# Tuning a minibinder against MraZ

The starting design was a helical minibinder of 90 residues, set against the strands and loops of the transcriptional regulator MraZ from Zetaproteobacteria. Nothing was measured at the bench: every structure and every effect on binding was computed.

Target sequence: MFQGEFSNNMDEKGRVSIPAAFRDVLKSCHAEGDIIITRTPHYRCLVAYPIREWKRLQKRISTTQPSKELRAYKHIVFSSAQEFLPDRQGRVLLSPALRDYASLVRNAQFVGDGETFQIWDKEAWSKQLEASLELAQDFELGL

Starting binder: SELEELKREFEDLIDFFEDAMDRDMDPQSPEYRARNRQFEEVLRRARERFMSDEEYEDLARRLQYDPDDTDNPYMNGQMARAMARWLQRR

The predicted pose of the binder on its target:
Amino acid sequence: MFQGEFSNNMDEKGRVSIPAAFRDVLKSCHAEGDIIITRTPHYRCLVAYPIREWKRLQKRISTTQPSKELRAYKHIVFSSAQEFLPDRQGRVLLSPALRDYASLVRNAQFVGDGETFQIWDKEAWSKQLEASLELAQDFELGL
Amino acid sequence: SELEELKREFEDLIDFFEDAMDRDMDPQSPEYRARNRQFEEVLRRARERFMSDEEYEDLARRLQYDPDDTDNPYMNGQMARAMARWLQRR
Repeated sequence: MFQGEFSNNMDEKGRVSIPAAFRDVLKSCHAEGDIIITRTPHYRCLVAYPIREWKRLQKRISTTQPSKELRAYKHIVFSSAQEFLPDRQGRVLLSPALRDYASLVRNAQFVGDGETFQIWDKEAWSKQLEASLELAQDFELGL
Repeated sequence: SELEELKREFEDLIDFFEDAMDRDMDPQSPEYRARNRQFEEVLRRARERFMSDEEYEDLARRLQYDPDDTDNPYMNGQMARAMARWLQRR
């Protein structure tokens, strides 16, 4: 389970380290340690899927009734999807397309989201967290 | 065995390509060209002995590996890592 927030800087080539805590989760899950990184239509951020979670998403899409919205979703999520194997320092090289979508230049924020994690521009994440606080202030989980 | 030799060769190539990235090695240098030729030969041997064409094509697609982009130490390193892992499971 991915939880917590971590900051890492992107180098001039576009490499960024996956936080050690998240690499530990990848190793402990029987997962191969590789990840699929792609865009999400919900935010201007990236989502990283362990291989098992990526396969679950693909299956869910294959059993969803076709629609123009599903087709648009697939364009966003599948067209930029790439498998990465982190290097010995835990780094992955994000493509220009992925970096442009999330406006990633230097300061990246890694955010745990349960079965996946997200990669944000750090300042954009701070703004999103503030927006989420506004939405969540009066929300209470059911008993 | 040939399997263990291939695994060691891929590990050496992984180290080389990561160093090439870190040092901004000139892809036209004799050292890079020699190691790239070694990588191509090791990859060919591993494919012929231990992979179906379908298995290789699936792996290359997932990595977005382009064999014509030989001056790309990052992608060569990614393929070398993936191959070492593949062979580990055999």

The binder's helix 1 offered acidic D15, E18 and D22 to the target's R15, R88 and R91. Helix 3 and the following loop lay beside target Q82 and E83. Helix 4 crossed target L93 and L85 and ended in arginines facing target E32 and D34. Each mutant was built on the best design so far, the baseline, and compared with it.

## The charged flanks

With D to L at position 24 and R to K at position 62, the binder was predicted to hold the target far less tightly. Its loop residue D24 had formed a salt bridge with target K13, while R62 in helix 3 had held target E83 through both charge and backbone. The mutant could not be placed reliably, so neither substitution could be singled out.

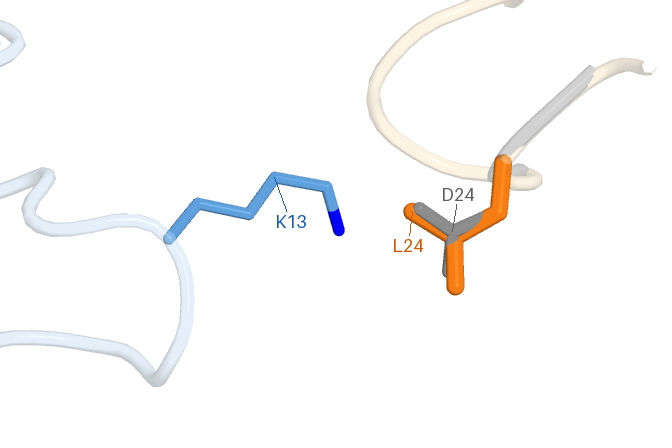
D to L at position 24, overlaid on the earlier pose near target K13, with the old side chain gray, the new one orange and the target blue. Each close-up shows one of several predicted models, with close polar atoms joined by dashes; the text counts only contacts that most of the models share.

The computed verdict on Q to Y at position 78, R to Y at 85 and R to K at 89 was a large setback. In helix 4, Q78 had hydrogen-bonded to the backbone of target L85, and the arginines had paired with target D34 and E32. No convincing complex emerged, perhaps because three polar anchors changed together.

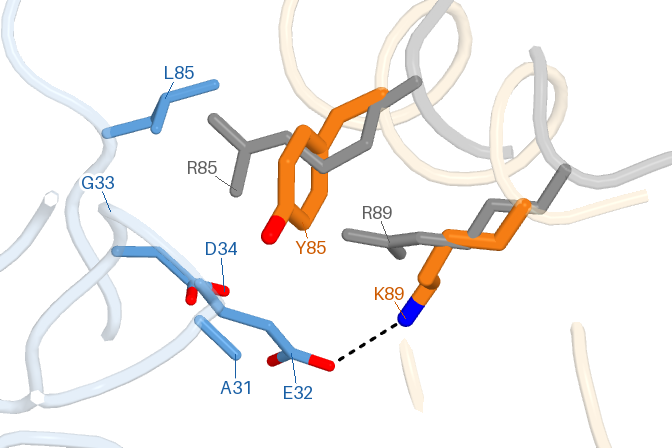
R to Y at position 85 and R to K at 89, near target E32, D34 and L85.

Due to D to Q at position 22 and Q to N at 64, the modelled interaction was badly undermined. Binder D22 had bridged target R15 and R91, and loop residue Q64 had bonded to the backbone of target A81. Lost charge or shorter reach might have been responsible, but the new placement was too uncertain to tell.

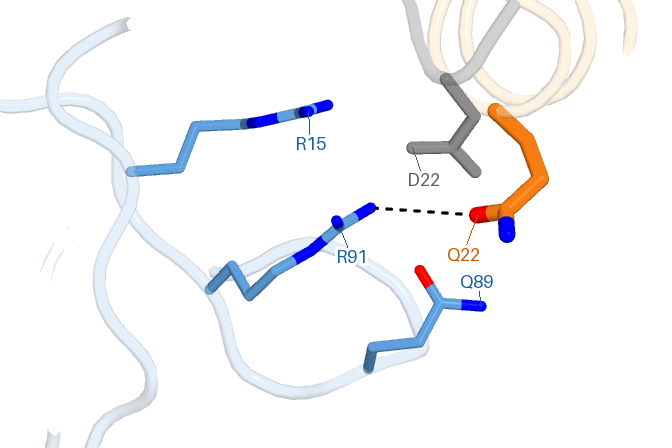
D to Q at position 22, near target R15, Q89 and R91.

The predicted affinity for R to Y at position 85 alone came out about even with the baseline. Tyrosine still rested on target E32 but gave up the bond to its backbone, the bridge to D34 and the packing on L85. Binder E18 also lost its bridge to target R91. This arginine therefore seemed replaceable, though the baseline retained it.

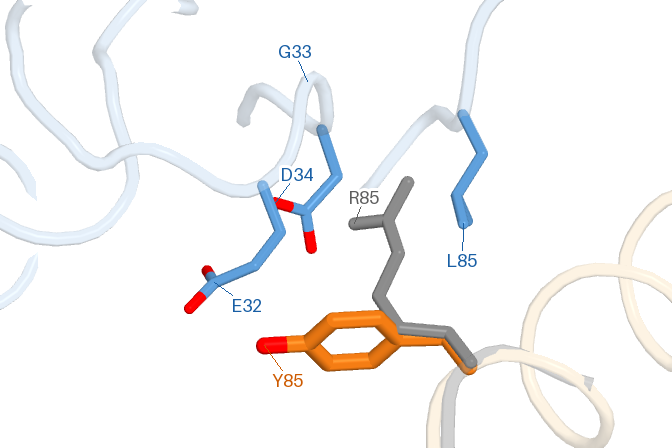
R to Y at position 85, near target E32, D34 and L85.

## Around the target's L85 and R88

When D to Q at position 15 came with Y to F at 74 and R to S at 81, the computed interaction suffered severely. Binder D15 had paired with target R88. In helix 4, Y74 had touched target L93 and bonded to its backbone, and R81 had covered target L85 and D87. A charge, a hydroxyl and a long side chain went together, leaving no dependable structure.

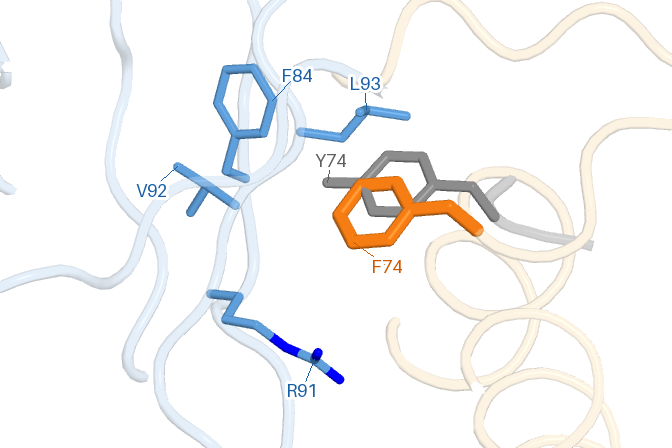
Y to F at position 74, near target F84, V92 and L93.

With D to N at position 15 and Q to G at 78, the binder was expected to bind much more weakly. The original residues had supplied the bridge to target R88 and the bond to target L85's backbone. Glycine may have loosened helix 4, but no trustworthy pose was available to separate the two effects.

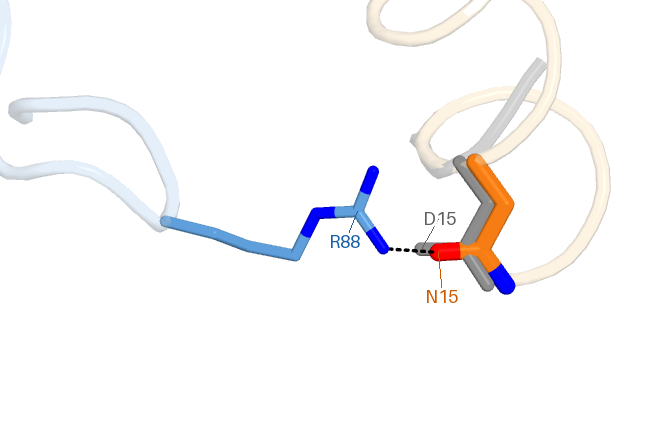
D to N at position 15, beside target R88.

The prediction for R to K at position 81 was an improvement, and this mutant became the baseline. Arginine had lain against target L85 and D87, whereas lysine kept L85 and hydrogen-bonded to the backbone of target P86. Its shorter chain may have suited that carbonyl. Elsewhere, binder L63 gained packing on target E83, and binder E18 lost both an unfavorable approach to target D87 and its bridge to R91.

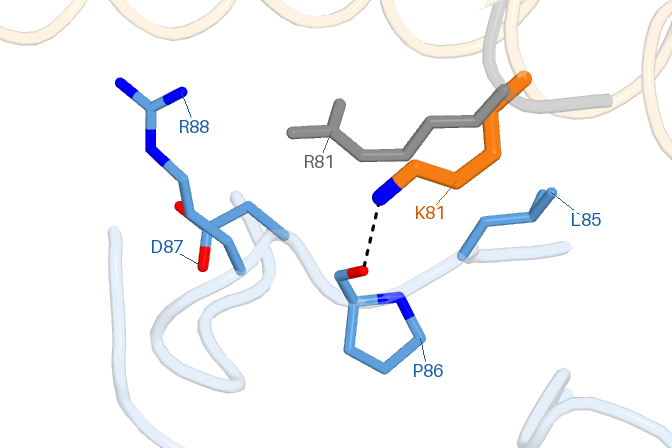
R to K at position 81, near target L85, P86 and D87.

## The strand from Q82 to F84 and the loop beyond

After L to F at position 63 and Q to G at 64, the modelled interaction was essentially undisturbed, and the baseline stayed. In helix 3, phenylalanine extended leucine's packing from target E83 to F84 and L85. Glycine, however, let go of target A81 and Q82, and the backbone bonds to target Q82 and E83 disappeared. Gains and losses may have cancelled.

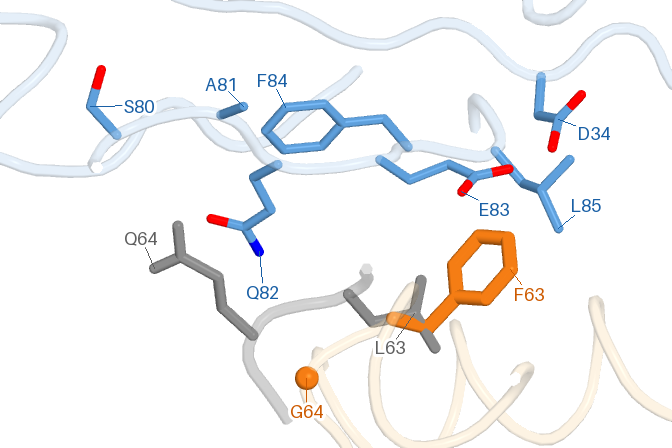
L to F at position 63 and Q to G at 64, along target A81 to L85.

The predicted affinity for E to Q at position 18, L to W at 63 and A to E at 82 came out far behind the baseline. Binder E18 had paired with target R88, L63 had lain on target E83, and A82 in helix 4 had just grazed target L85. With no credible pose, altered charge and excess bulk both remained possible causes.

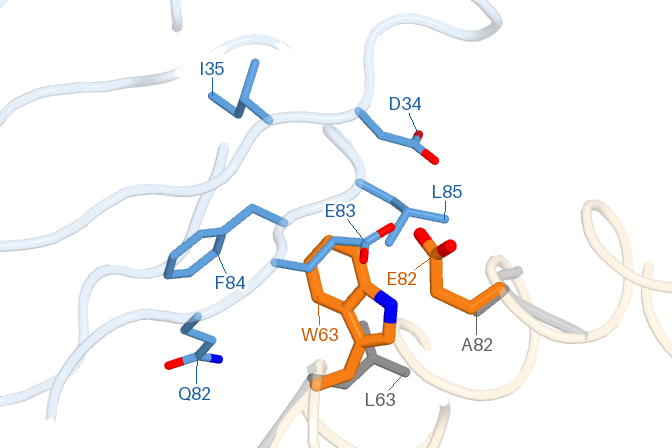
L to W at position 63 and A to E at 82, overlaid on the earlier pose near target D34, E83 and L85.

For M to F at position 21, Q to G at 64 and K to L at 81, the computed interaction suffered. In helix 1, phenylalanine settled against target K13 and R15, which methionine had only brushed. But glycine again released target A81 and Q82, and leucine, though touching target L85 and D87, lacked lysine's bond to P86. Binder E18's bridge to target R88 and two backbone bonds along the strand also went, apparently outweighing new contacts from binder I14 and R62.

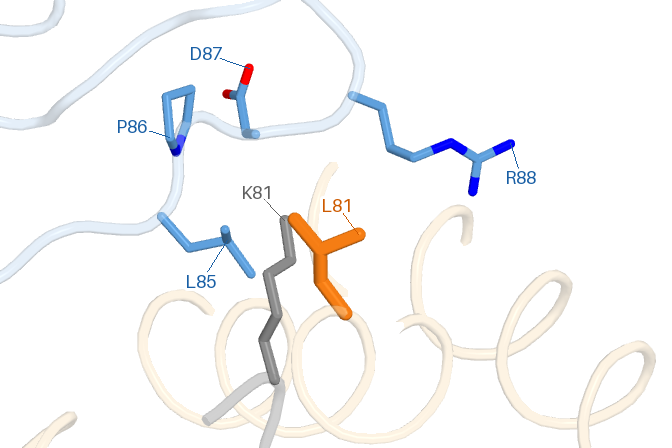
K to L at position 81, near target L85, P86 and D87.

With D to W at position 15, E to Y at 18 and K to I at 81, predicted binding was far weaker. Two acids that had held target R88 became bulky aromatics, and the amine that had reached target P86 was removed. The placement was unreliable, but this polar loop plausibly needed polar partners.

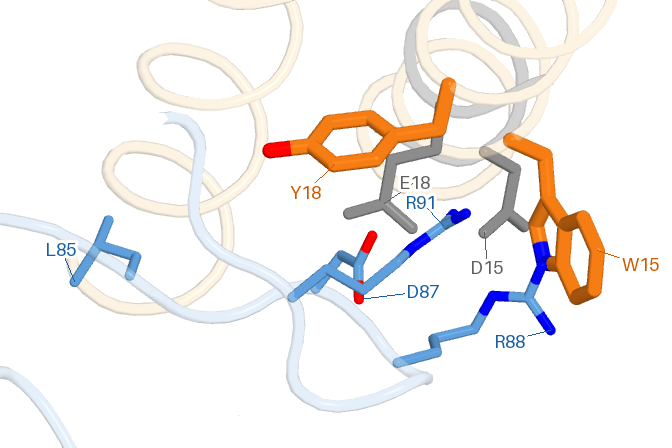
E to Y at position 18 and D to W at 15, near target D87, R88 and R91.

Taken together, I to A at position 14, L to F at 63 and Q to L at 64 were a predicted improvement, and all three entered the baseline. Phenylalanine again spread across target E83, F84 and L85. Leucine lost glutamine's bond to target A81 but, unlike glycine, stayed against Q82, which may have helped.

Position 14 in helix 1 made no lasting contact before or after, yet neighboring D15 gained packing and a backbone bond to target R88. Binder R62 and K81 lost their bonds to the target's backbone. No single substitution could claim the gain.

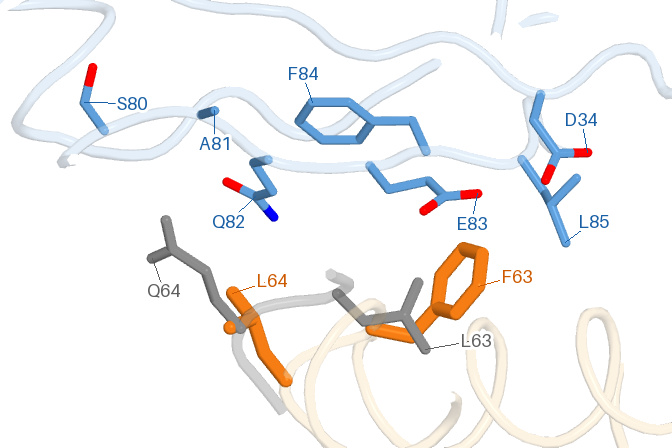
L to F at position 63 and Q to L at 64, along target Q82 to L85.

## The loop from P86 to R88

Due to K to V at position 81, the modelled interaction was undermined. Both residues touched target L85, and the only contact lost was binder D15's backbone bond to target R88. The local contacts did not explain the decline, though valine's lack of charge or its poor fit to helices might have contributed.

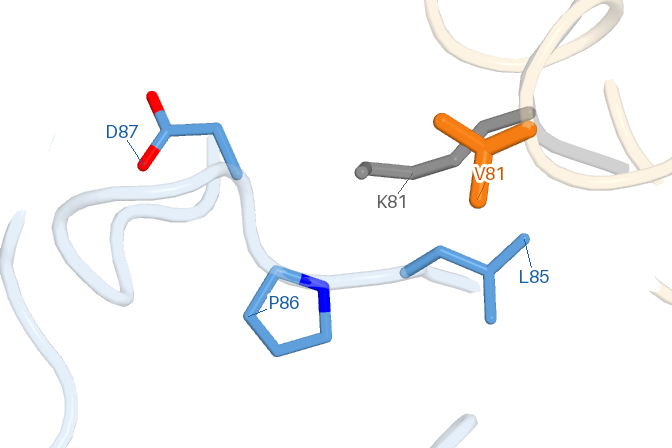
K to V at position 81, near target L85, P86 and D87.

The computed affinity for D to N at position 15 with G to M at 77 came out ahead, making this the baseline. Asparagine traded the salt bridge to target R88 for a hydrogen bond, keeping the packing and backbone bond. In helix 4, methionine reached target D87 where glycine had made no stable contact. Binder K81 regained its bond to target P86, and binder R62 leaned on target E83. Methionine may have filled a gap or steadied the helix, but it was never tested alone.

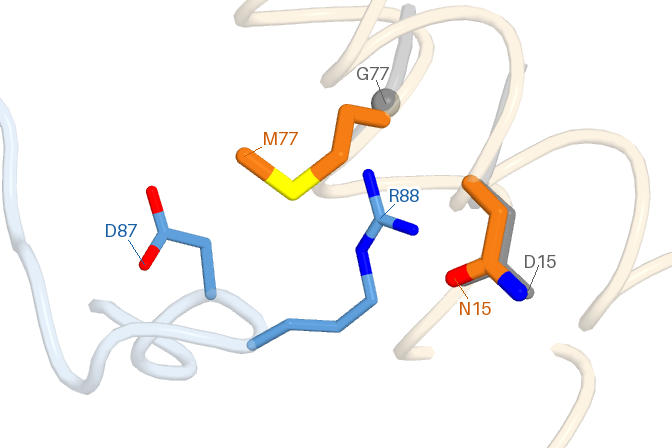
D to N at position 15 and G to M at 77, beside target D87 and R88.

## The patch at F84 and L93

For D to Q at position 22, F to Y at 63 and Y to W at 74, the predicted interaction suffered heavily. Binder D22 had bridged target R15 and R91, F63 had covered target E83 to L85, and Y74 had rested on target F84 and L93. No firm pose remained. Both mutants that neutralized D22 fared badly, suggesting its charge mattered, although neither isolated it.

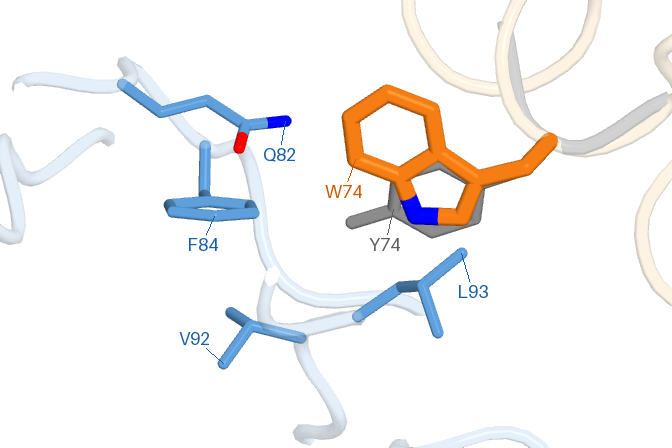
Y to W at position 74, overlaid on the earlier pose near target F84, V92 and L93.

With N to Q at position 15 and Y to W at 74, the binder was predicted to bind less tightly. Glutamine still touched target R88 but lacked asparagine's hydrogen bonds. Tryptophan met target R15, V92 and L93, giving up tyrosine's contact with F84 and its bond to the L93 backbone. Binder L64 also left target Q82. The larger side chains may have spoiled the hydrogen-bond geometry.

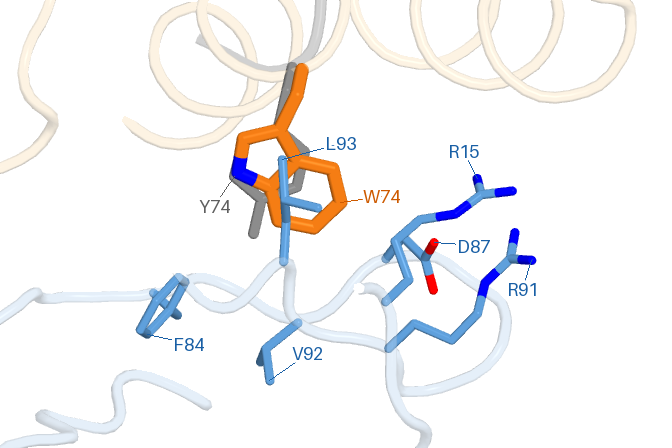
Y to W at position 74, near target R15, F84, V92 and L93.

The computed result of N to W at position 15 and Y to M at 74 was a major setback. Gone were the amide that had bonded to target R88 and the phenol that had served target F84 and L93. The binder's position became too doubtful to show which loss mattered more.

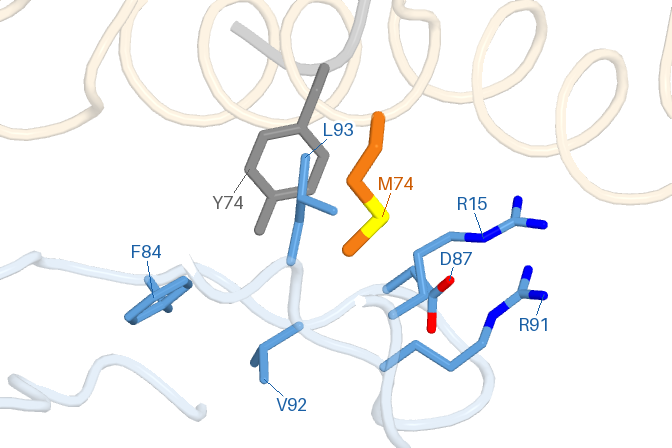
Y to M at position 74, near target F84 and L93.

## The acidic pair D34 and E83

Due to R to N at position 62, the modelled interaction was weakened. Arginine had bridged both target D34 and E83, whereas asparagine scarcely reached E83. Binder R85 picked up a bridge to that glutamate, and binder K81 lost its bond to target P86. The acidic pair seemed to prefer a long, positive side chain here.

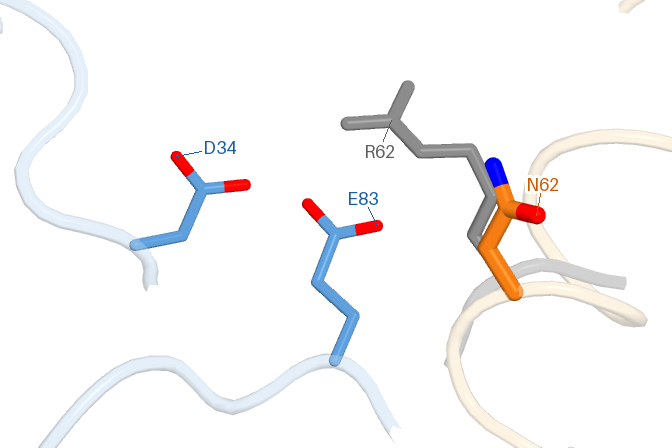
R to N at position 62, beside target D34 and E83.

## The whole interface

The best design carried I to A at position 14, D to N at 15, L to F at 63, Q to L at 64, G to M at 77 and R to K at 81. It was predicted to bind far better than the start, with a confidently modelled interface.

Final binder: SELEELKREFEDLANFFEDAMDRDMDPQSPEYRARNRQFEEVLRRARERFMSDEEYEDLARRFLYDPDDTDNPYMNMQMAKAMARWLQRR

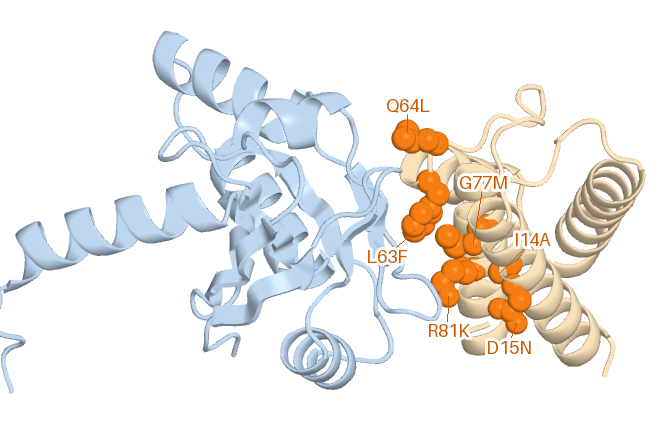
The final complex, with the target pale blue, the binder pale orange and the side chains that differ from the start as orange spheres.

On helix 1, the predictions favored a compact polar residue at 15 and acids at 18, 19 and 22 facing the target's arginines, with binder D24 meeting target K13. Along the target's strand, they favored arginine at binder position 62, with phenylalanine at 63 and leucine at 64. On helix 4, the favored design combined packing with bonds to the target's backbone, using Y74, M77, Q78 and K81, while position 85 tolerated tyrosine.

Single substitutions gave the firmest lessons: lysine was preferred to arginine or valine at 81, and arginine to asparagine at 62. Combined substitutions argued more tentatively against tryptophan or glutamine at 15, neutralizing 18 or 22, and replacing the binder's Y74 or Q78.